# Mutational analysis of a minibinder against the UPF0538 protein C2orf76 homolog

The target is the UPF0538 protein C2orf76 homolog from Deuterostomia.

Target sequence: MAAEEATLTVRLIRSFEHRNFKPVVYHGVNLHQTVKEFIIFLKQDVPLRTSLPPPLRNYKYDTLKILHQAHKAKTNELVLGLEDDDTLLLKEDRTLKDSGVASETEIAFFCGEDYKRYKANPISSW

Starting binder sequence: SNAGYYDEIEIMMLREIRELERMMERVRRRLAEEYSEEDEREYEQLLFWYEEAWKELMEYRARRAQ

Modelled complex:
Amino acid sequence: MAAEEATLTVRLIRSFEHRNFKPVVYHGVNLHQTVKEFIIFLKQDVPLRTSLPPPLRNYKYDTLKILHQAHKAKTNELVLGLEDDDTLLLKEDRTLKDSGVASETEIAFFCGEDYKRYKANPISSW
Amino acid sequence: SNAGYYDEIEIMMLREIRELERMMERVRRRLAEEYSEEDEREYEQLLFWYEEAWKELMEYRARRAQ
Repeated sequence: MAAEEATLTVRLIRSFEHRNFKPVVYHGVNLHQTVKEFIIFLKQDVPLRTSLPPPLRNYKYDTLKILHQAHKAKTNELVLGLEDDDTLLLKEDRTLKDSGVASETEIAFFCGEDYKRYKANPISSW
Repeated sequence: SNAGYYDEIEIMMLREIRELERMMERVRRRLAEEYSEEDEREYEQLLFWYEEAWKELMEYRARRAQ
């Protein structure tokens, strides 16, 4: 009955190798929508955000992965952790809530092919 | 050749470059008023994309010339 809404930070990752990313905050996100529905929304919304540089607006983002839970955002952040894909990669058929998304969750949005390529051959090490 | 169709693609690429230049100029002005590591990092990211955008335009012009 009642909609469960959250404020989420979406980390747009344009390049893993060059560590080009930028966070975007979304308010009022319905947690009962499916991951697929949220991806469609993001693909329509991101190109409209004039505060983003054009290369970040106009890219082929298609995959979501949870970065971390609310209350622990910052300090020693990686662009995206490479572990726990089985748990943290969001599956399109699941709702955001069933995927473990809650208010103040940070979720990475990126090109899945870029991620696979980077995982196979991490070029940059800190 | 008639460049009408190619002009539209090149115009879009040039618009992207111009937008990046405006963003870089805004950050440069902020840095001149008060230095911050965050603004310096933003400028370096914009500069990277600016150089990539020029590279793409030059590659497009080279393909068009063939």

All structures here are computed, and every effect on binding is a prediction drawn from them, not a measurement.

## E16→Y, E19→A and M23→E

The first design alters helix 1 of the starting binder with E16→Y, E19→A and M23→E. The starting binder is the initial reference, meaning the best design so far, but it cannot be placed reliably on the target, so its contacts are unknown. It would seem that these mutations leave predicted affinity lower. The variant's placement is also uncertain, and offers no explanation.

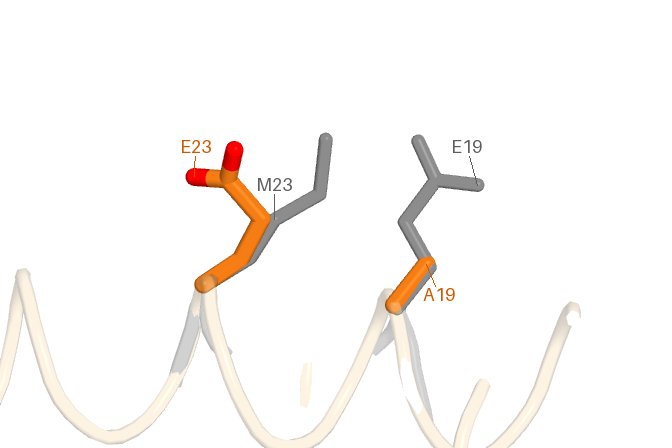
M23→E and E19→A, with the old binder overlaid on the new pose; old side chains are gray, new ones orange and target residues blue, though none is near enough to draw here. Throughout, dashed lines are the polar contacts of just the one model drawn; the discussion ignores those that don't recur across predictions.

## Q45→M and W49→F

In binder helix 2, Q45→M and W49→F replace two hydrogen-bonding side chains of unknown role with nonpolar ones. The predicted affinity conferred by the pair trails that of the reference. No dependable binding mode emerges to show why.

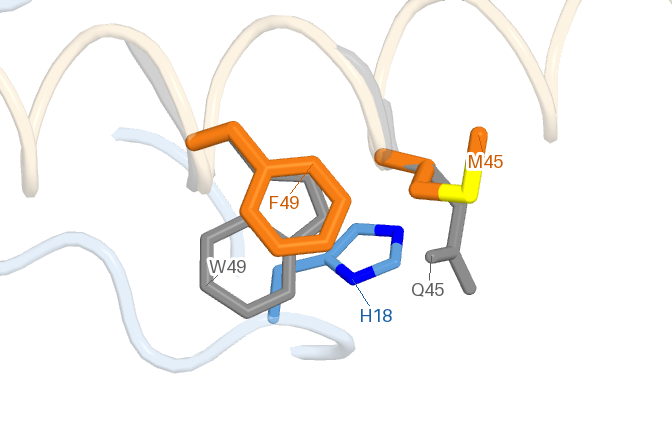
W49→F and Q45→M near target H18, with the old binder overlaid on the new pose.

## M23→S and F48→L

M23→S and F48→L shrink a hydrophobic residue in each helix, neither with a known partner. When they are introduced, the modelled complex is weaker. Loss of nonpolar surface is one possible cause, but the geometry remains unresolved.

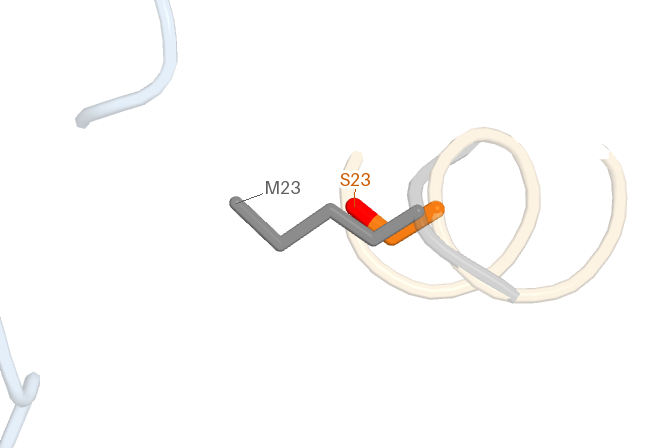
M23→S, with the old binder overlaid on the new pose and no target residue nearby.

## I9→M, E16→D and E42→D

I9→M removes a branched side chain from helix 1, while E16→D and E42→D shorten an acid in each helix. Their original contacts are likewise unknown. The expected effect on affinity is detrimental. Aspartate favors helices less than glutamate does, which may contribute, although no reliable interface is available to inspect.

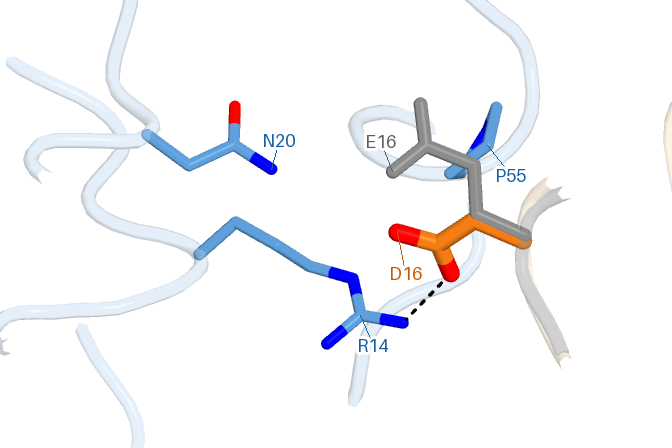
E16→D with target R14, N20 and P55, the old binder overlaid on the new pose.

## E16→W, L20→W and W49→Y

E16→W and L20→W add large rings to helix 1, and W49→Y puts a smaller one in helix 2, all at sites without established contacts. It would seem that the mutations leave computed affinity about where it was. None of the new rings engages the target consistently, which may be why they bring no benefit. The starting binder remains the reference.

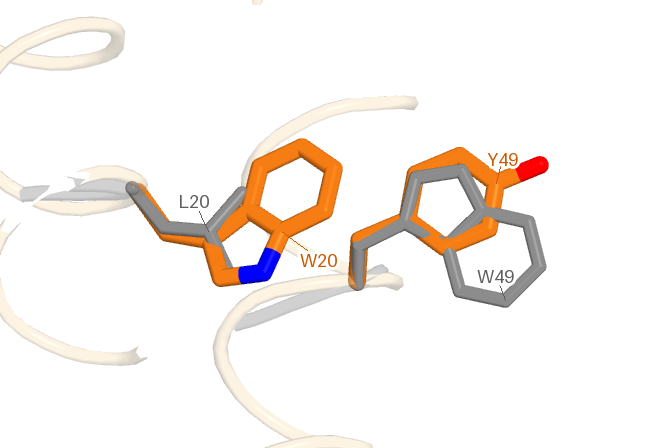
W49→Y and L20→W, with the old binder overlaid on the new pose and no target residue in range.

## M23→L, Q45→Y and F48→T

This design combines M23→L in helix 1 with Q45→Y and F48→T, which move an aromatic ring about one turn along helix 2. The old residues have no assignable partners. The affinity predicted for the combination falls short of the reference's. Its docking is too uncertain to suggest a cause.

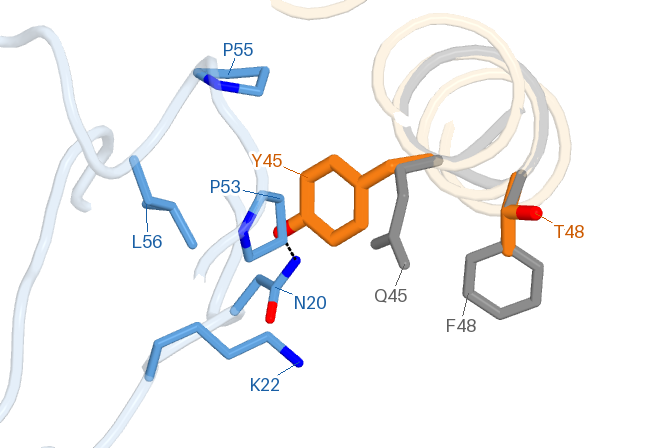
Q45→Y and F48→T with target N20, K22, P53, P55 and L56, the old binder overlaid on the new pose.

## E16→D, R28→Q and W49→F

E16→D and R28→Q in helix 1 accompany W49→F in helix 2, again replacing residues whose contacts are undefined. When they are introduced, the complex is predicted to be tighter, and this design becomes the reference.

The binder now has a well-defined position. Its F49 nestles against target R14, N20, P53, P55 and L56, and its D16 rests on target P54, while its Q28 makes no lasting contact. A phenyl ring plausibly suits this largely nonpolar patch of prolines and leucine. However, E16→D and W49→F each appear in an earlier, poorer design, and R28→Q is not tested alone, so the credit belongs to the combination.

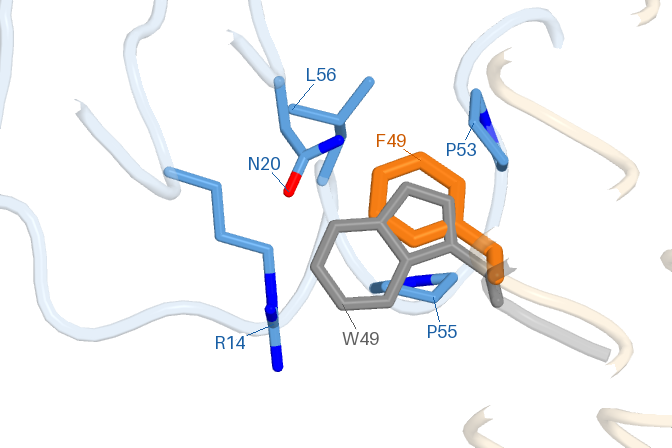
W49→F among target R14, N20, P53, P55 and L56.

## E19→M, Q45→W and F48→H

The mutations here are E19→M, Q45→W and F48→H. In the reference, binder E19 touches target P54 and forms a salt bridge with target R57, binder Q45 hydrogen-bonds to the backbone of target F21, and binder F48 lies against target H18 and N20. The predicted effect on affinity is strongly detrimental. The defined binding mode disappears, perhaps because methionine cannot form the salt bridge and tryptophan cannot reproduce the geometry of glutamine's amide.

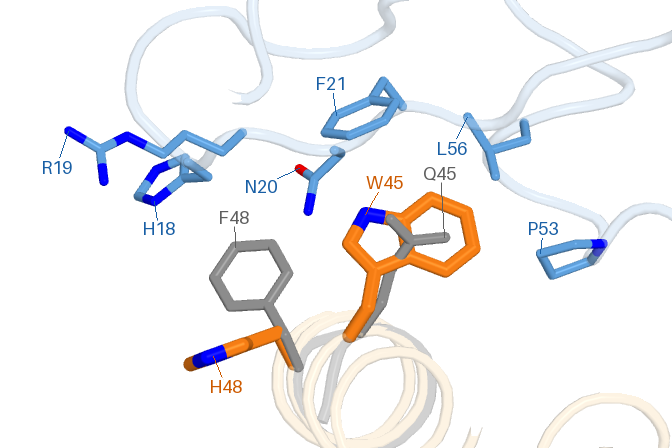
Q45→W and F48→H with target H18, R19, N20 and F21, the variant overlaid on the earlier pose.

## E8→P and E34→R

E8→P, early in helix 1, and E34→R, in the loop between the helices, replace acids that do not engage the target. It would seem that they leave predicted affinity higher, and both are carried forward. Neither new residue joins the interface, so contacts do not explain the gain. Altered charge or helix shape might act indirectly.

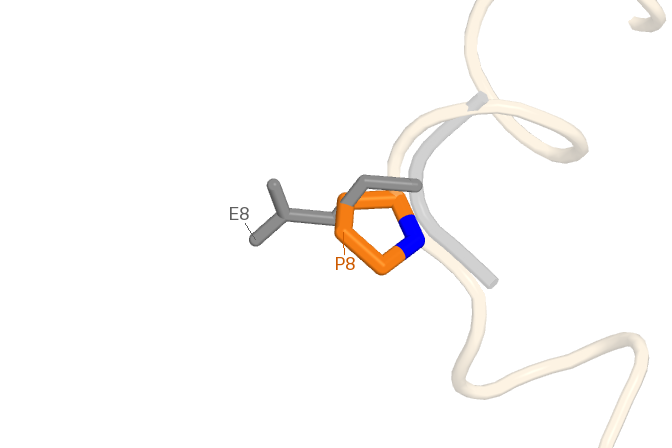
E8→P, with no target residue close enough to draw.

## F48→Y and F49→M

F48→Y adds a hydroxyl to the ring beside target H18 and N20, and F49→M removes the ring that meets target R14, N20, P53, P55 and L56. The modelled affinity conferred by the pair trails far behind that of the reference. The binder no longer docks reliably. Flexible methionine may fill the patch less well than a rigid ring, though the added hydroxyl could also be responsible.

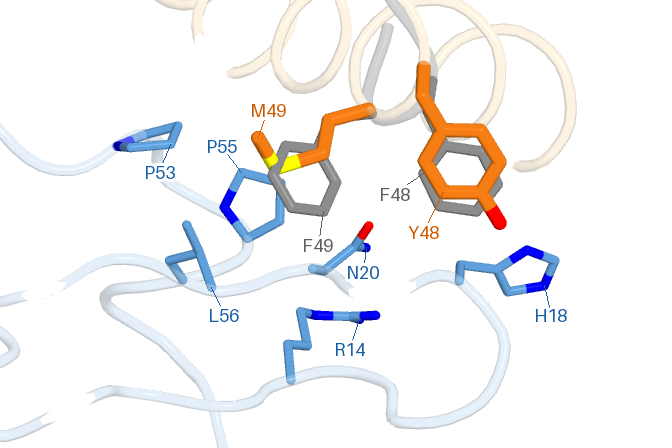
F49→M and F48→Y with target R14, H18, N20, P53, P55 and L56.

## D16→P and E19→Y

D16→P and E19→Y replace the helix 1 acids that contact target P54, the latter also paired with target R57. When they are introduced, the computed complex is much weaker. Its geometry becomes uncertain. Proline, lacking a backbone amide hydrogen, probably disturbs the middle of the helix, and tyrosine offers the arginine no countercharge.

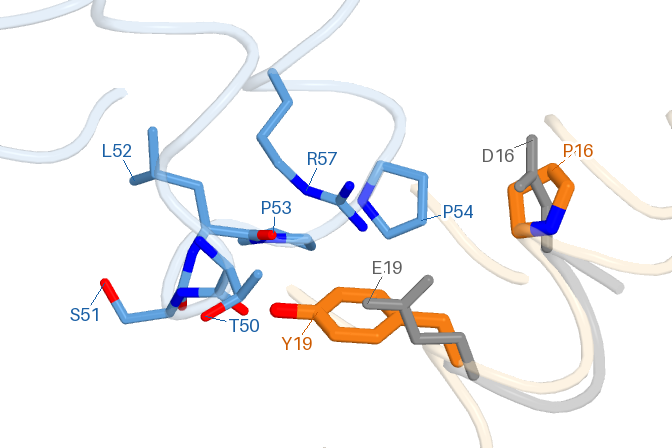
E19→Y and D16→P near target P53, P54 and R57, the variant overlaid on the earlier pose.

## G4→A and R41→E

G4→A changes the binder's N-terminal loop and R41→E reverses a charge in helix 2. Neither old residue contacts the target persistently in the reference. The expected effect on affinity is severely detrimental. The new residues also lack stable partners, leaving the loss unexplained by direct contacts, although longer-range electrostatics may matter.

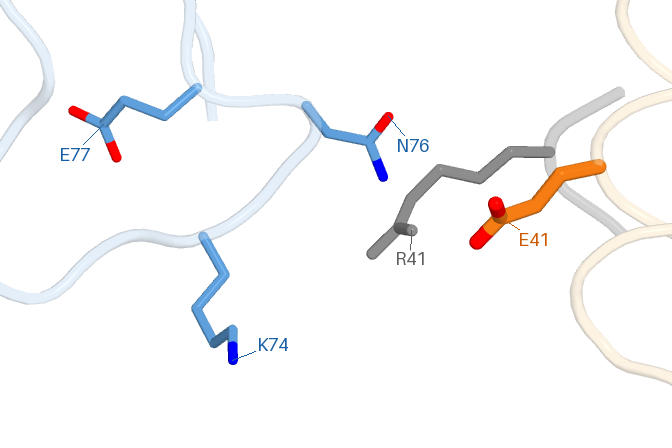
R41→E with target K74, N76 and E77.

## E37→A and R61→Q

E37→A and R61→Q neutralize residues at opposite ends of helix 2, both outside the set of regular contacts. It would seem that they raise predicted affinity, and the design becomes the reference. The new side chains stay unengaged, but binder Q45 now also leans on target N20. Helix 2 may settle a little differently, possibly helped by alanine's helical preference.

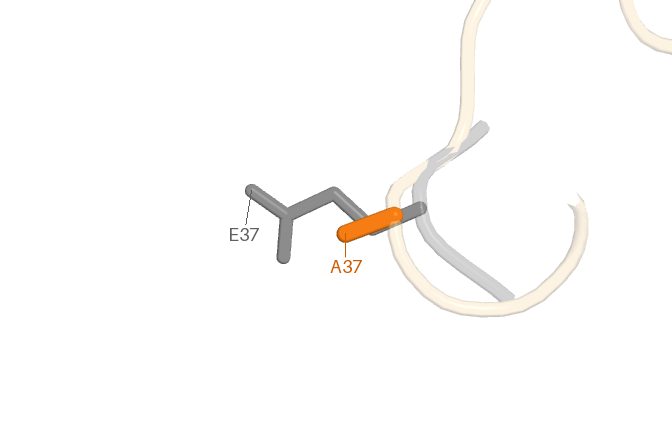
E37→A, with no target residue in range.

## D16→E, Q45→N and F49→W

D16→E and F49→W restore starting residues at the sites touching target P54 and the patch around target P55, respectively. Q45→N shortens the amide that meets target N20 and the F21 backbone. The affinity computed for this design lies far below that of the reference.

Binder N45 still touches target N20 but loses the backbone hydrogen bond, while binder W49 keeps the partners of the phenylalanine. Binder E16 retains target P54 and adds a hydrogen bond to target N58, binder L20 reaches target P55, and binder E56 forms a salt bridge with target R14. These additions apparently fail to offset the missing bond or a poorer fit of the larger ring.

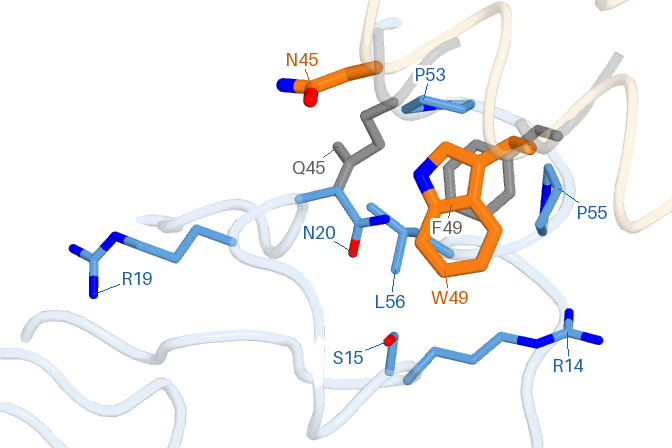
F49→W and Q45→N with target R14, N20, P53, P55 and L56.

## E42→D and Y43→F

In helix 2, E42→D shortens the acid paired with target K22, and Y43→F removes a hydroxyl from a ring with no regular target partner. When both are introduced, the complex is predicted to be weaker. The salt bridge survives and binder F43 stays uninvolved, but binder Q45 loses its contact with target N20. Maintaining the bridge with a shorter side chain may pull the helix out of position.

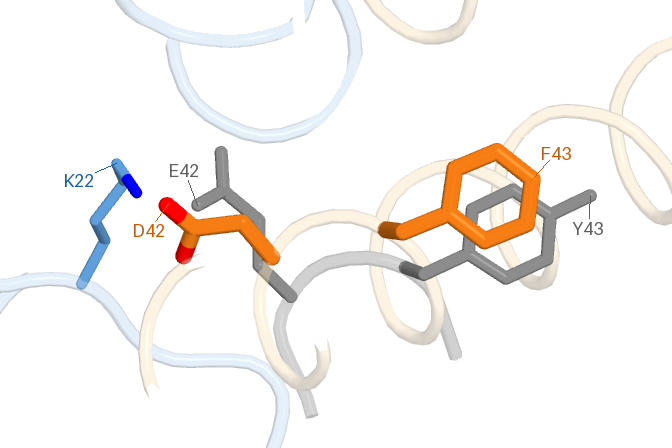
E42→D and Y43→F with target K22.

## D16→Y, E19→F and F48→V

D16→Y and E19→F put aromatic rings in place of the acids at target P54, one of them also paired with target R57. F48→V removes the ring beside target H18 and N20. The modelled effect on affinity is markedly detrimental. No trustworthy placement remains. The lost charge pair, crowding by the new rings and valine's short reach are all plausible causes.

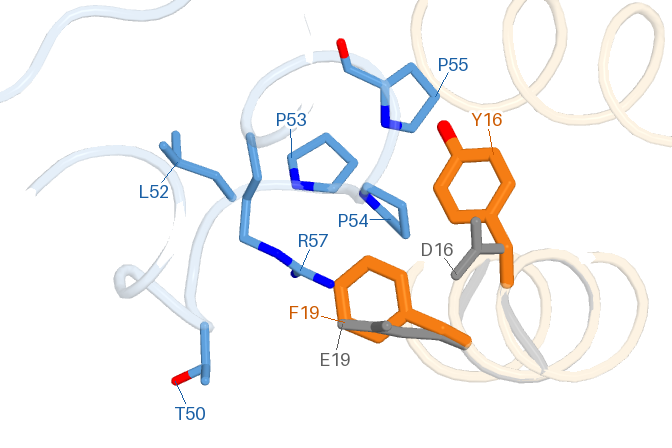
E19→F and D16→Y near target P53, P54, P55 and R57, the variant overlaid on the earlier pose.

## Q45→N and F49→W

Q45→N and F49→W recur with binder D16 left in place, altering the amide at target N20 and F21 and the ring in the proline-rich patch. It would seem that the pair leaves predicted affinity far lower.

Binder N45 again keeps target N20 but misses the F21 backbone, and binder W49 loses target P53 while holding the rest of the patch. Binder L20 and E56 once more gain target P55 and R14, respectively. The pair therefore suffices for a large loss without D16→E. Asparagine may be too short, tryptophan too bulky, or both.

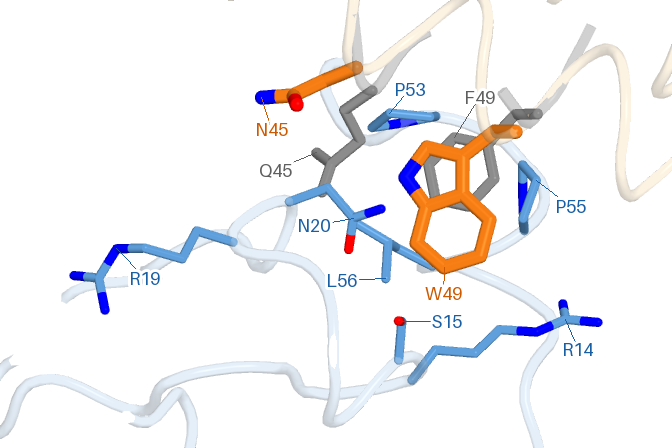
F49→W and Q45→N beside target R14, S15, R19, N20, P53, P55 and L56.

## D16→Q, E19→A and L20→Q

D16→Q, E19→A and L20→Q replace the helix 1 cluster around target P54, including the partner of target R57. The expected affinity conferred by these mutations trails the reference's by a wide margin. The binder adopts another orientation, in which none of the new residues holds onto the target. This suggests that the original cluster helps anchor helix 1.

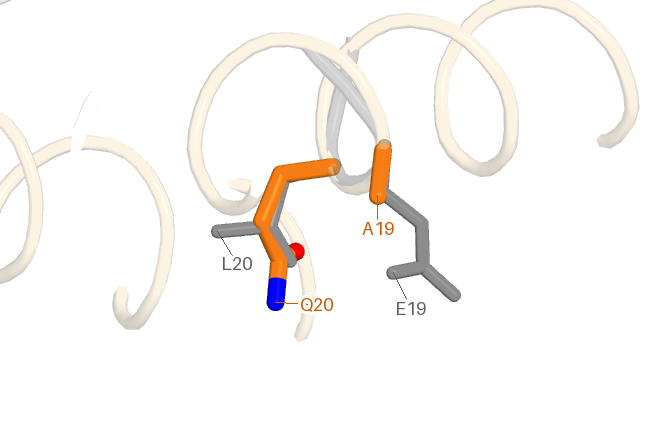
E19→A and L20→Q, with the old binder overlaid on the new pose and no target residue nearby.

## Y50→R, E56→N and M58→R

Y50→R, E56→N and M58→R make helix 2 more positive at sites that have no sustained target contact in the reference. When they are introduced, the modelled complex is tighter, and they are retained. The new residues do not engage the target themselves, but binder E52 gains a salt bridge with target R14. Binder E56 pairs with that arginine in two poorer designs, so its removal may eliminate a competing partner, though no design isolates this effect.

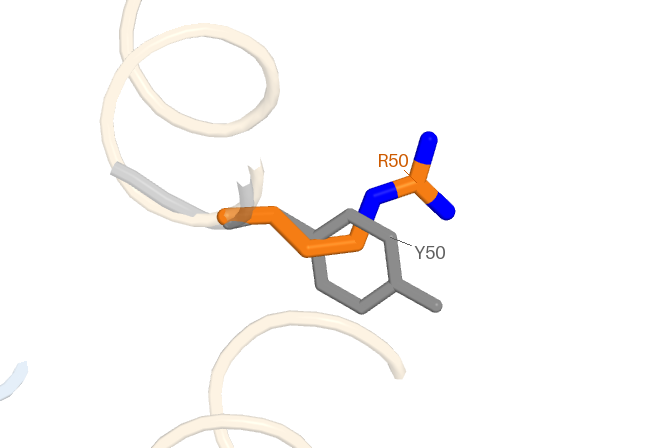
Y50→R, with no target residue close enough to draw.

## The resulting design

This last design is the best overall and is predicted to bind far better than the starting binder. It carries E8→P, E16→D, R28→Q, E34→R, E37→A, W49→F, Y50→R, E56→N, M58→R and R61→Q.

Final binder sequence: SNAGYYDPIEIMMLRDIRELERMMERVQRRLAERYSAEDEREYEQLLFFREEAWKNLREYQARRAQ

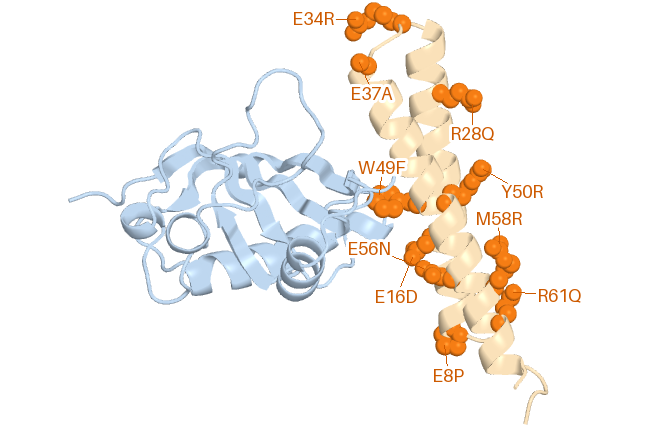
The whole final complex, with the target pale blue, the binder pale orange and side chains that differ from the start as orange spheres.

## What the target wants from a binder

The predictions favor nonpolar side chains over the target's stretch from P53 to L56. Binder F49 sits at the center, binder M23 and L46 cover target P53, and binder L20 joins D16 and E19 around target P54. A second phenyl ring, binder F48, lies against target H18 and N20.

Around this core, they favor polar groups of suitable charge and reach. Glutamates at binder positions 19, 42 and 52 pair with target R57, K22 and R14, respectively. Binder Q45 reaches the backbone of target F21. In the final complex, binder R41 also rests on target F21 and hydrogen-bonds to the backbone at target R19 and F21, which may bear on the poor result of the design containing R41→E.

The predictions disfavor designs that remove the binder's acid at 19, shorten 42 or 45, reverse the charge at 41, place proline at 16 or replace the phenylalanines at 48 and 49. Each warning rests on combined mutations, so individual contributions remain uncertain. Once the interface is established, the favored course is to preserve its side chains and vary positions outside it, where all the later predicted gains arise, although such changes can also be costly.